Researcher: The target is Syntaxin-5 from Perkinsus: MLTGYPSSPRGTGSSASSSSSSSMALDRTNQFYQLVKEMDGSSGAASSSSTAAVAQFNKYANEIGVDLHQTQMKIQELGRLARSKGIFNDQSARINDFTADIKRDLDSLSQKIELLQQHASKSAESKQALAHTSGIVKTLQTRLMGLTKDFKDVLELRTKTLQQQDRR
The starting design is an 85-residue minibinder: DDDDDDFRNILFRLFRAAPGEDDDDEDFREARRRFRRYYERFAELEDRRDDDGDDEEEIFEILGAMFSLLEDVERRRRRRRRRRR

Computed backbone of the complex, before any changes:
């Protein structure tokens, strides 16, 4: 799993600890991120440009991870607003603002991940580096898919709630 | 329809990205064809959804089906990688 959010999931969640083998498979990106400036391409001192490209990739991946977490928080808040039965006052305007903001976030994230994937494919100098960056990109894509599904579920709940309120 | 255009683009990117460069199996091509059929139905419903709420409910059902397909593709990919190794 990506090192991209040492600050995002803060360990209160079980995501950091529930994978008993996470010390290696989940966290290769963590160790890679810390060591990339020195240990680029295990035996390749001649891989100086490879070190810089991987470092840049890891920076972008980490930023996307932070953005994913922030968007997750917004979706959770929207979910709370949408589940509050009897919210008839001005919460519709707030829900609409959250919805628009989250849509922009998800669209931006999808574009950033696509660009990251293209960058990794274009700049990979070894099969080992490509396999590493492809795994990180796939992890980010899976997280984005989960967020987008959660957002769709919240919007579906809101639509059903509004339809019930428009009774006859 | 502003809302549904964002979902359409996001879903399209998610599915384009799901294949990866190392997935060229017939199973994956079949999943792509199924996803394309859902996507075309979704777009058709969006283009005419001025009518009533029945179209909106079907839109959400199709979105759910597309997400289920994406999750199945990811699960199958993980299983195949483990079996190969």
């Amino acid at each position: 799993m990506l090192t991209g959010y040492p600050s995002s999931p803060r360990g209160t969640g079980s995501s950091a600890s529930s994978s008993s083998s996470s010390s290696m498979a989940l966290d290769r990106t963590n160790q890679f991120y810390q060591l990339v400036k020195e240990m680029d391409g295990s035996s390749g001192a001649a891989s100086s440009s490879s070190t810089a490209a991987v470092a840049q990739f890891n920076k972008y991946a980490n930023e996307i991870g932070v953005d994913l977490h922030q968007t997750q928080m917004k979706i959770q808040e929207l979910g709370r607003l949408a589940r509050s039965k009897g919210i008839f006052n001005d919460q519709s305007a707030r829900i609409n603002d959250f919805t628009a903001d989250i849509k922009r976030d998800l669209d931006s994230l999808s574009q950033k991940i696509e660009l990251l994937q293209q960058h990794a494919s274009k700049s990979a100098e070894s099969k080992q580096a490509l396999a590493h960056t492809s795994g990180i990109v796939k992890t980010l894509q899976t997280r984005l898919m989960g967020l987008t599904k959660d957002f769709k579920d919240v919007l579906e709940l809101r639509t059903k709630t509004l339809q019930q309120q428009d009774r006859r | 329809d502003d809302d549904d255009d964002d979902f359409r683009n996001i879903l399209f990117r998610l599915f384009r990205a799901a294949p990866g460069e190392d997935d060229d199996d017939e199973d994956f091509r079949e999943a792509r064809r199924r996803f394309r059929r859902y996507y075309e139905r979704f777009a058709e419903l969006e283009d005419r959804r001025d009518d009533d709420g029945d179209d909106e409910e079907e839109i959400f059902e199709i979105l759910g089906a597309m997400f289920s397909l994406l999750e199945d593709v990811e699960r199958r990919r993980r299983r195949r990688r483990r079996r190969r190794r």
Where do they meet?

Modeller: On a helical surface of the target, where L106, L144, M145, F151 and L155 lie among charged residues such as K103, D107, E114 and K152. The binder docks with helices 1 and 3. All structures and outcomes here are computed, with no experimental check.

Researcher: Suppose the binder takes I to Y at position 10, E to Q at 21 and L to Y at 63. I10 touches the target's L106, D107 and T148, L63 touches its K152, and E21 has no steady partner. What happens to binding?

Modeller: It probably weakens sharply, and no reliable pose emerges. Either tyrosine may crowd the interface, but the three mutations cannot be judged separately.

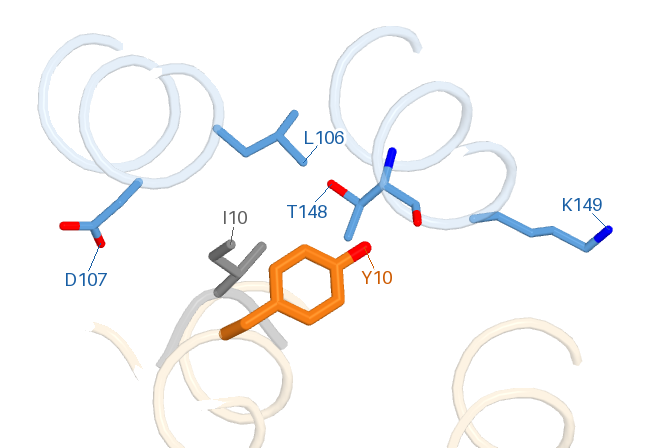
I to Y at position 10, overlaid on the earlier pose near target L106, D107 and T148, with old side chains gray, new ones orange and target residues blue. Here and below, any dashes link polar atoms that lie close in one sampled model; the description keeps to bonds found in a majority of the models.

Researcher: In helix 3, F67 lies against the target's M145, T148, K149 and K152, while E74 grazes its T142. Does F to I at position 67, with E to I at 74, give a stronger partner?

Modeller: No, a weaker one is predicted, with uncertain placement. Isoleucine may cover less than the broad ring at 67, though the second mutation could contribute.

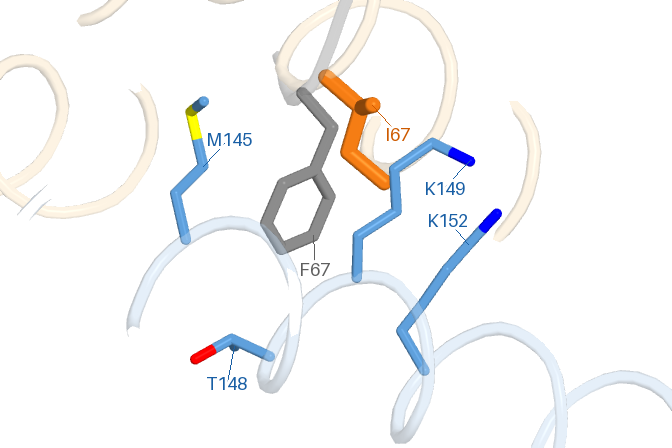
F to I at position 67, overlaid on the earlier pose near target M145, T148, K149 and K152.

Researcher: L14 in helix 1 rests on the target's L144 and M145. With L to I at position 14, is the binder less sticky?

Modeller: Yes, less sticky in the prediction, and without a dependable pose. Both residues are equally large and greasy, so shape probably matters: isoleucine branches closer to the backbone.

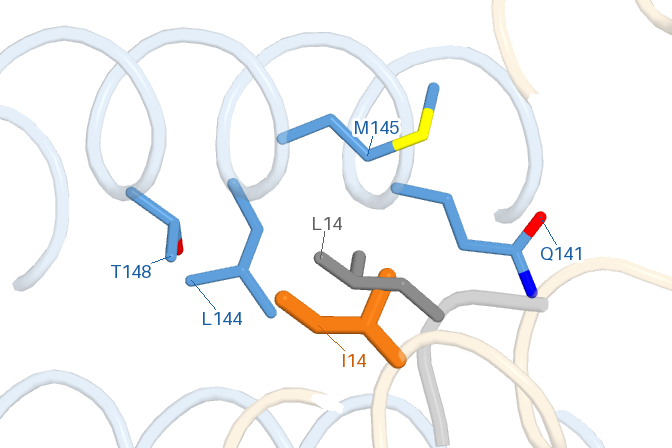
L to I at position 14, beside target L144 and M145.

Researcher: D6 in helix 1 touches the target's K103. What would D to E at position 6 do?

Modeller: Binding would probably weaken greatly, with no settled pose. The charge is unchanged, so the contacts offer little explanation. Perhaps the longer acid approaches the target's D107.

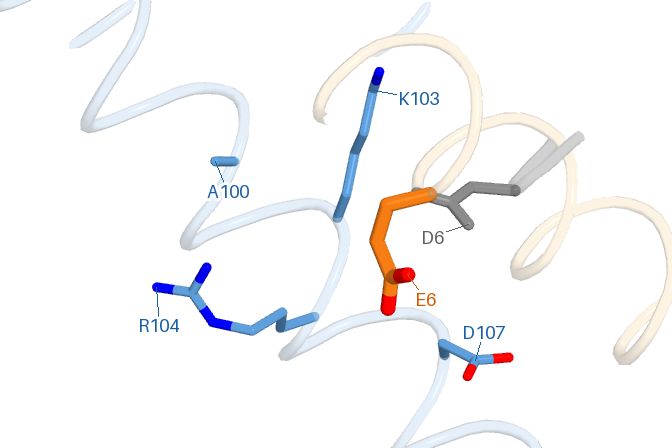
D to E at position 6, overlaid on the earlier pose near target K103 and D107.

Researcher: Do I to V at position 10, L to F at 14 and R to Q at 81 make a stronger partner? I10 and L14 meet the target's L106 and L144 respectively, and R81, in a loop, brushes its K138.

Modeller: No, a weaker one is expected, and its placement is unclear. Valine might leave a gap, or phenylalanine might fit poorly, but neither is isolated here.

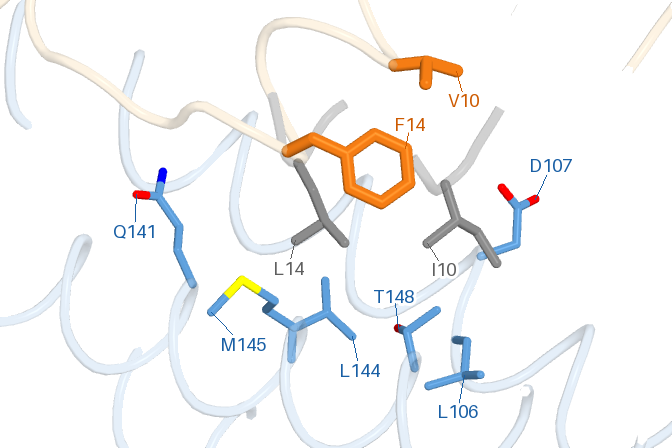
L to F at position 14 and I to V at 10, overlaid on the earlier pose near target L106, L144 and M145.

Researcher: F60 in helix 3 spans the target's K152, L155, E156 and T159. Does F to N at position 60 make the binder less sticky?

Modeller: Yes, far less by prediction, with no trustworthy pose. A small polar amide probably cannot replace a ring that covers leucine and the carbon stretches of its neighbours.

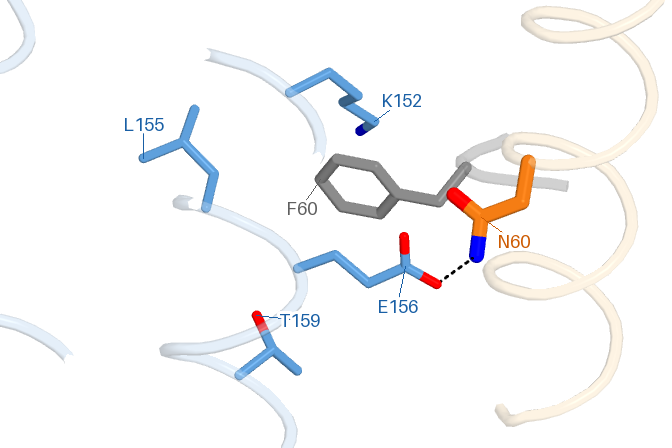
F to N at position 60, beside target K152, L155, E156 and T159.

Researcher: Suppose we introduce L to F at position 70, where helix 3 leans on the target's M145. What follows?

Modeller: Binding likely falls a long way, and the docking becomes uncertain. There may be too little room for a rigid ring against that methionine.

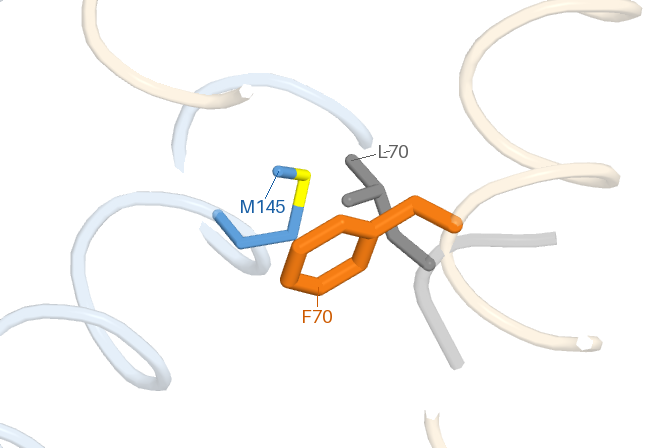
L to F at position 70, beside target M145.

Researcher: Does D to F at position 6, with G to R at 20, beat the working design? D6 touches the target's K103, and G20 sits in a loop without a steady contact.

Modeller: Yes, a much stronger partner is predicted, and it becomes the working design. F6 keeps the target's K103 and adds its L106 and F151, although the binder's I10 leaves D107. R20 finds no steady partner, so the ring extending the hydrophobic patch is the likelier cause, though it is not tested alone.

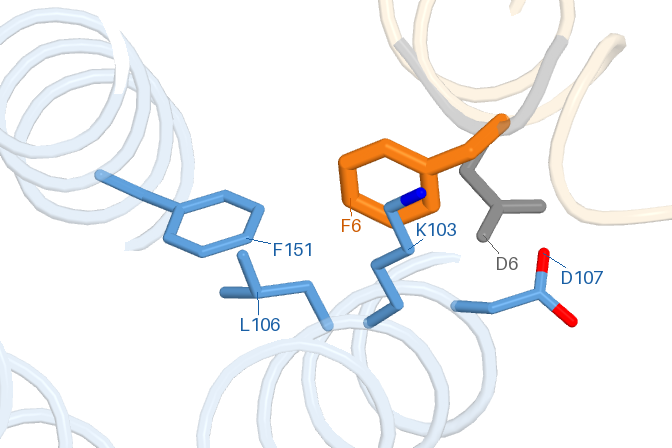
D to F at position 6, beside target K103, L106, D107 and F151.

Researcher: Now R16 forms a salt bridge with the target's E114, while F67 and E71 both touch its M145. Is the binder less sticky with R to Y at position 16, F to Y at 67 and E to F at 71?

Modeller: No, about equally sticky in the prediction, so the working design stays. Y67 hydrogen-bonds to the target's T148, and F71 lies on its M145 and K149. However, both R16 and R13 of the binder lose their bridges to E114. Gains and losses may cancel.

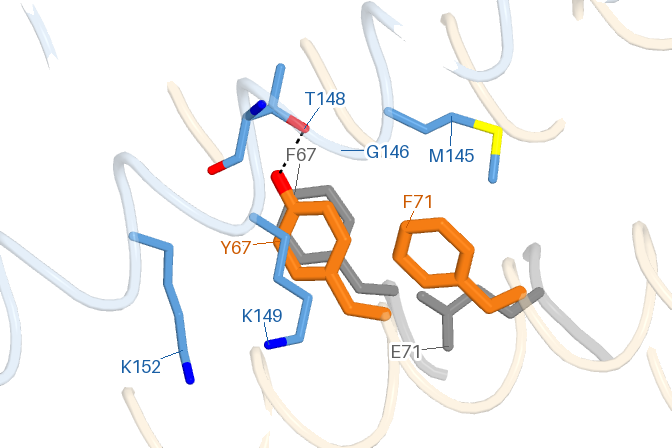
F to Y at position 67 and E to F at 71, beside target M145, T148 and K149.

Researcher: What would F to M at position 60 do, where the ring covers the target's K152, L155, E156 and T159?

Modeller: It would probably weaken binding severely. M60 keeps K152 and E156 but loses L155 and T159. That suggests being hydrophobic is not enough, and the ring's breadth matters.

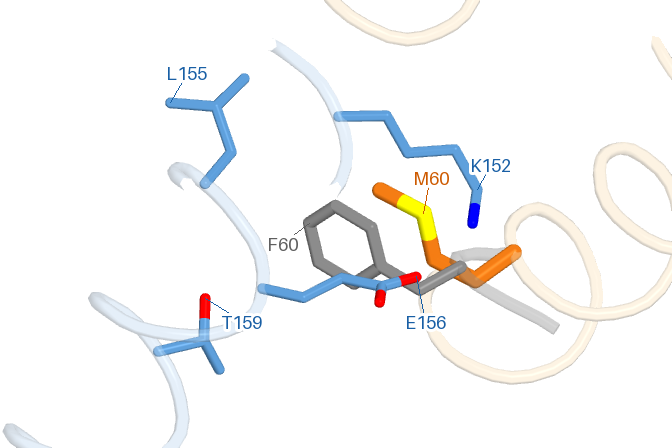
F to M at position 60, beside target K152, L155, E156 and T159.

Researcher: E71 rests against the target's M145. Does E to S at position 71 give a stronger partner?

Modeller: No, a much weaker one is computed, without a reliable pose. Serine is probably too short to reach M145 or the nearby K149.

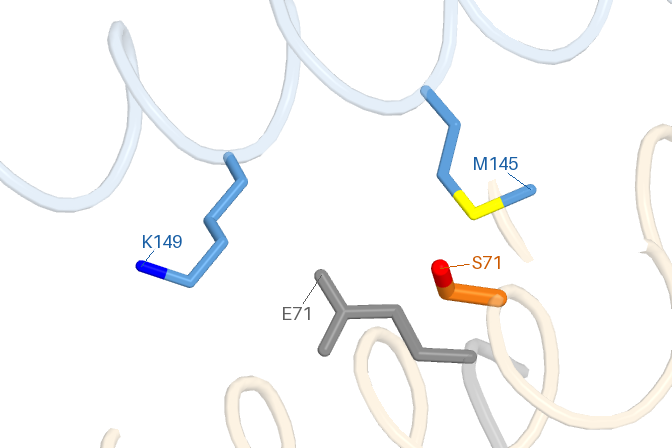
E to S at position 71, beside target M145 and K149.

Researcher: Take F to M at position 60 together with E to D at 71, changing residues that touch the target's L155 and M145 respectively. Is the binder less sticky?

Modeller: Yes, the prediction is far less sticky, with unresolved placement. M60 is already costly alone, so this says little about the shorter acid.

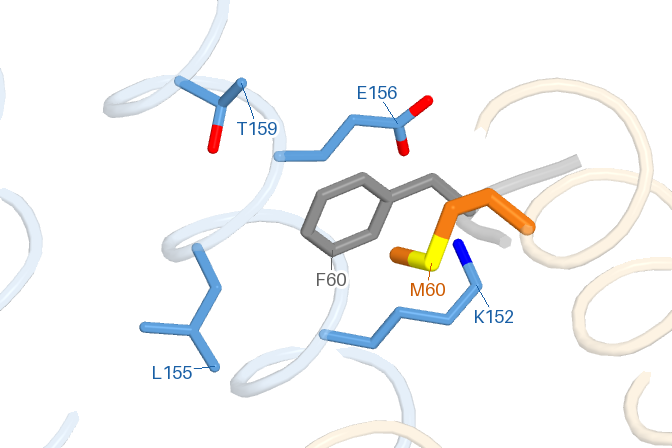
F to M at position 60, beside target K152, L155, E156 and T159.

Researcher: Suppose F to M at position 60 comes with E to I at 71 and R to E at 81. F60 and E71 have those same contacts, and R81 sits near the target's like-charged K138. What happens?

Modeller: Binding probably drops steeply. I71 touches the target's M145 and K149, and E81 removes one repulsion, but the binder's R77 now approaches K138. M60 holds only K152, which the binder's F67 releases. Losing the ring at 60 plausibly dominates.

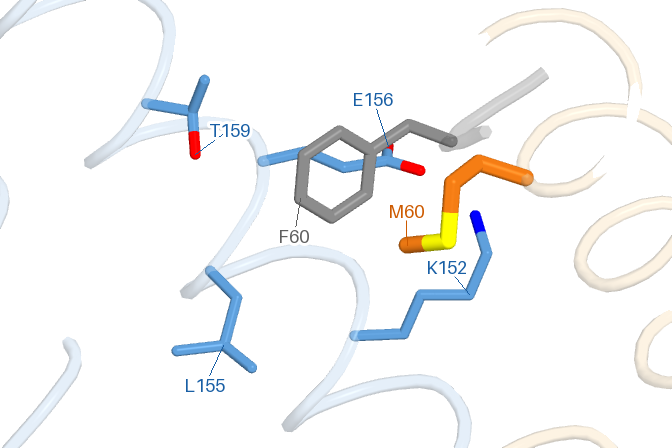
F to M at position 60, with target K152, L155, E156 and T159 drawn.

Researcher: E74, late in helix 3, only skims the target's K138. Does E to F at position 74 make a stronger partner?

Modeller: Yes, a stronger one is predicted, and it becomes the working design. F74 settles on the target's Q141 and M145, with a backbone hydrogen bond to K138. Covering more of the methionine's surroundings probably outweighs the binder's R76 moving near that positive lysine.

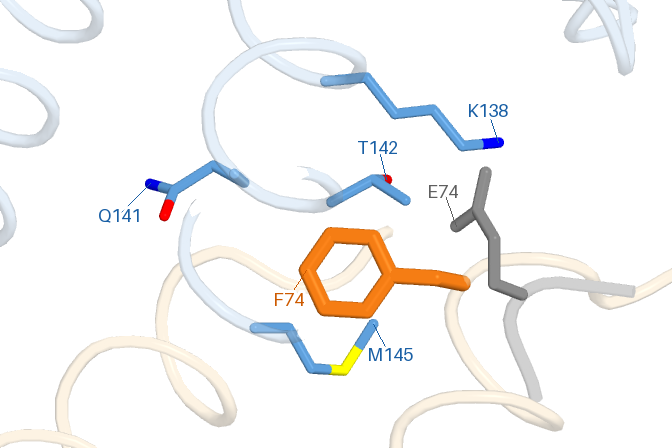
E to F at position 74, with the old binder overlaid on the new pose near target K138, Q141 and M145.

Researcher: With F to H at position 60 and R to V at 78, is the binder less sticky? F60 covers the patch around the target's L155, and loop residue R78 has no steady partner.

Modeller: Yes, much less, as modelled. V78 reaches the target's K138, but H60 merely grazes its K152 and E156. A smaller, more polar ring seems a poor substitute, in line with the other replacements at 60.

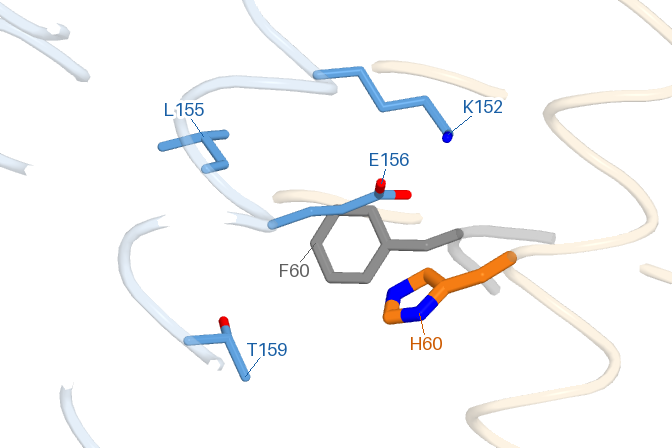
F to H at position 60, beside target K152, L155, E156 and T159.

Researcher: Neither G53 in helix 3 nor R77 in a loop steadily touches the target. What would G to E at position 53 and R to N at 77 do?

Modeller: Probably little at all, so the working design is unchanged. E53 touches the target's Q163 and the binder's E56 hydrogen-bonds to it, while N77 stays unengaged. Such polar contacts at the rim may gain little over contacts with water.

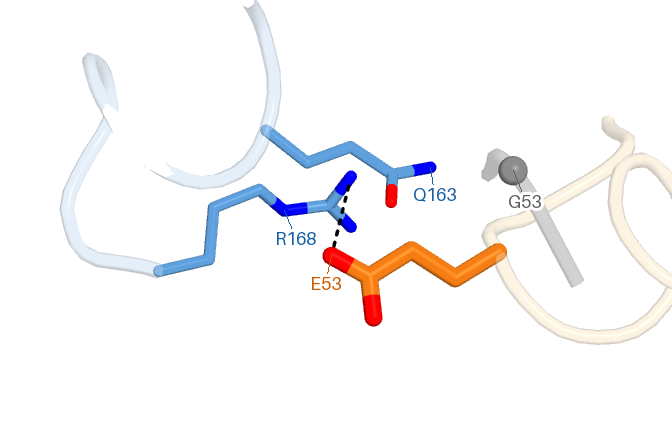
G to E at position 53, with the old binder overlaid on the new pose near target Q163 and R168.

Researcher: Do F to V at position 7, I to M at 10 and G to D at 64 give a stronger partner? F7 touches the target's T148, F151, K152 and L155, I10 its L106, S110 and T148, and G64 just brushes its K152.

Modeller: Yes, a stronger one is expected, and all three carry forward. V7 keeps only the target's F151 and K152, while the binder's D3 picks up L155. M10 adds the target's L144, and D64 forms a salt bridge with K152 despite the acidic D153 and E156 nearby. Flexible methionine and the new charge pair may both help, but the credit cannot be divided.

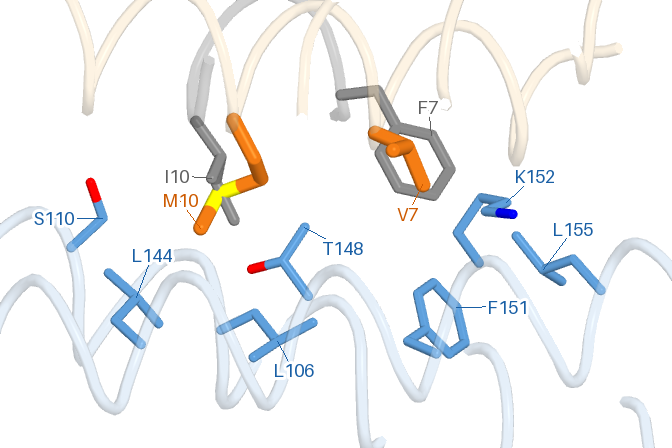
I to M at position 10 and F to V at 7, beside target L106, L144, F151 and K152.

Researcher: Which design is best overall?

Modeller: That one, predicted to bind far better than the start, with a confidently modelled interface: DDDDDFVRNMLFRLFRAAPREDDDDEDFREARRRFRRYYERFAELEDRRDDDGDDEEEIFEILDAMFSLLEDVFRRRRRRRRRRR

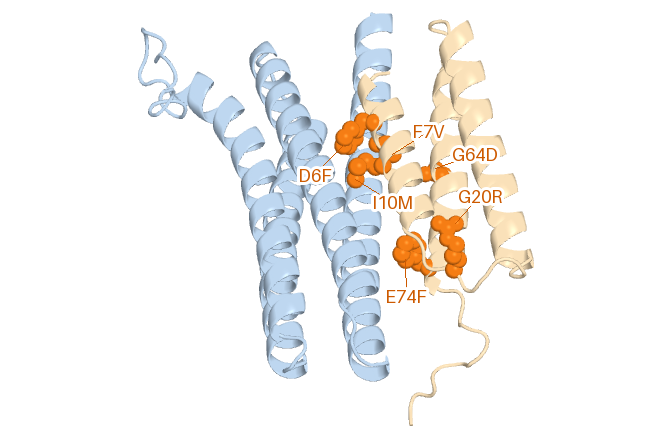
The final complex, target pale blue and binder pale orange, with side chains that differ from the start as orange spheres.

Researcher: What does this target want from a binder?

Modeller: The predictions favor well-fitted hydrophobic cover from both helices. On helix 1, that means F6 against the target's L106 and F151, and L14 against its L144 and M145. V7 and M10 suit this face too, with support only as part of a combination. On helix 3, they favor F60 over the target's L155, an aromatic ring at 67, and L70 and F74 around its M145.

Charged partners border that core. The binder's R13 and R16 pair with the target's E114, D3 with K103, D64 with K152, and E71 with K149.

The predictions argue against smaller or more polar replacements at 60, glutamate at 6, isoleucine at 14, phenylalanine at 70 and serine at 71. Even conservative mutations can cost predicted binding, so shape needs as much attention as chemistry.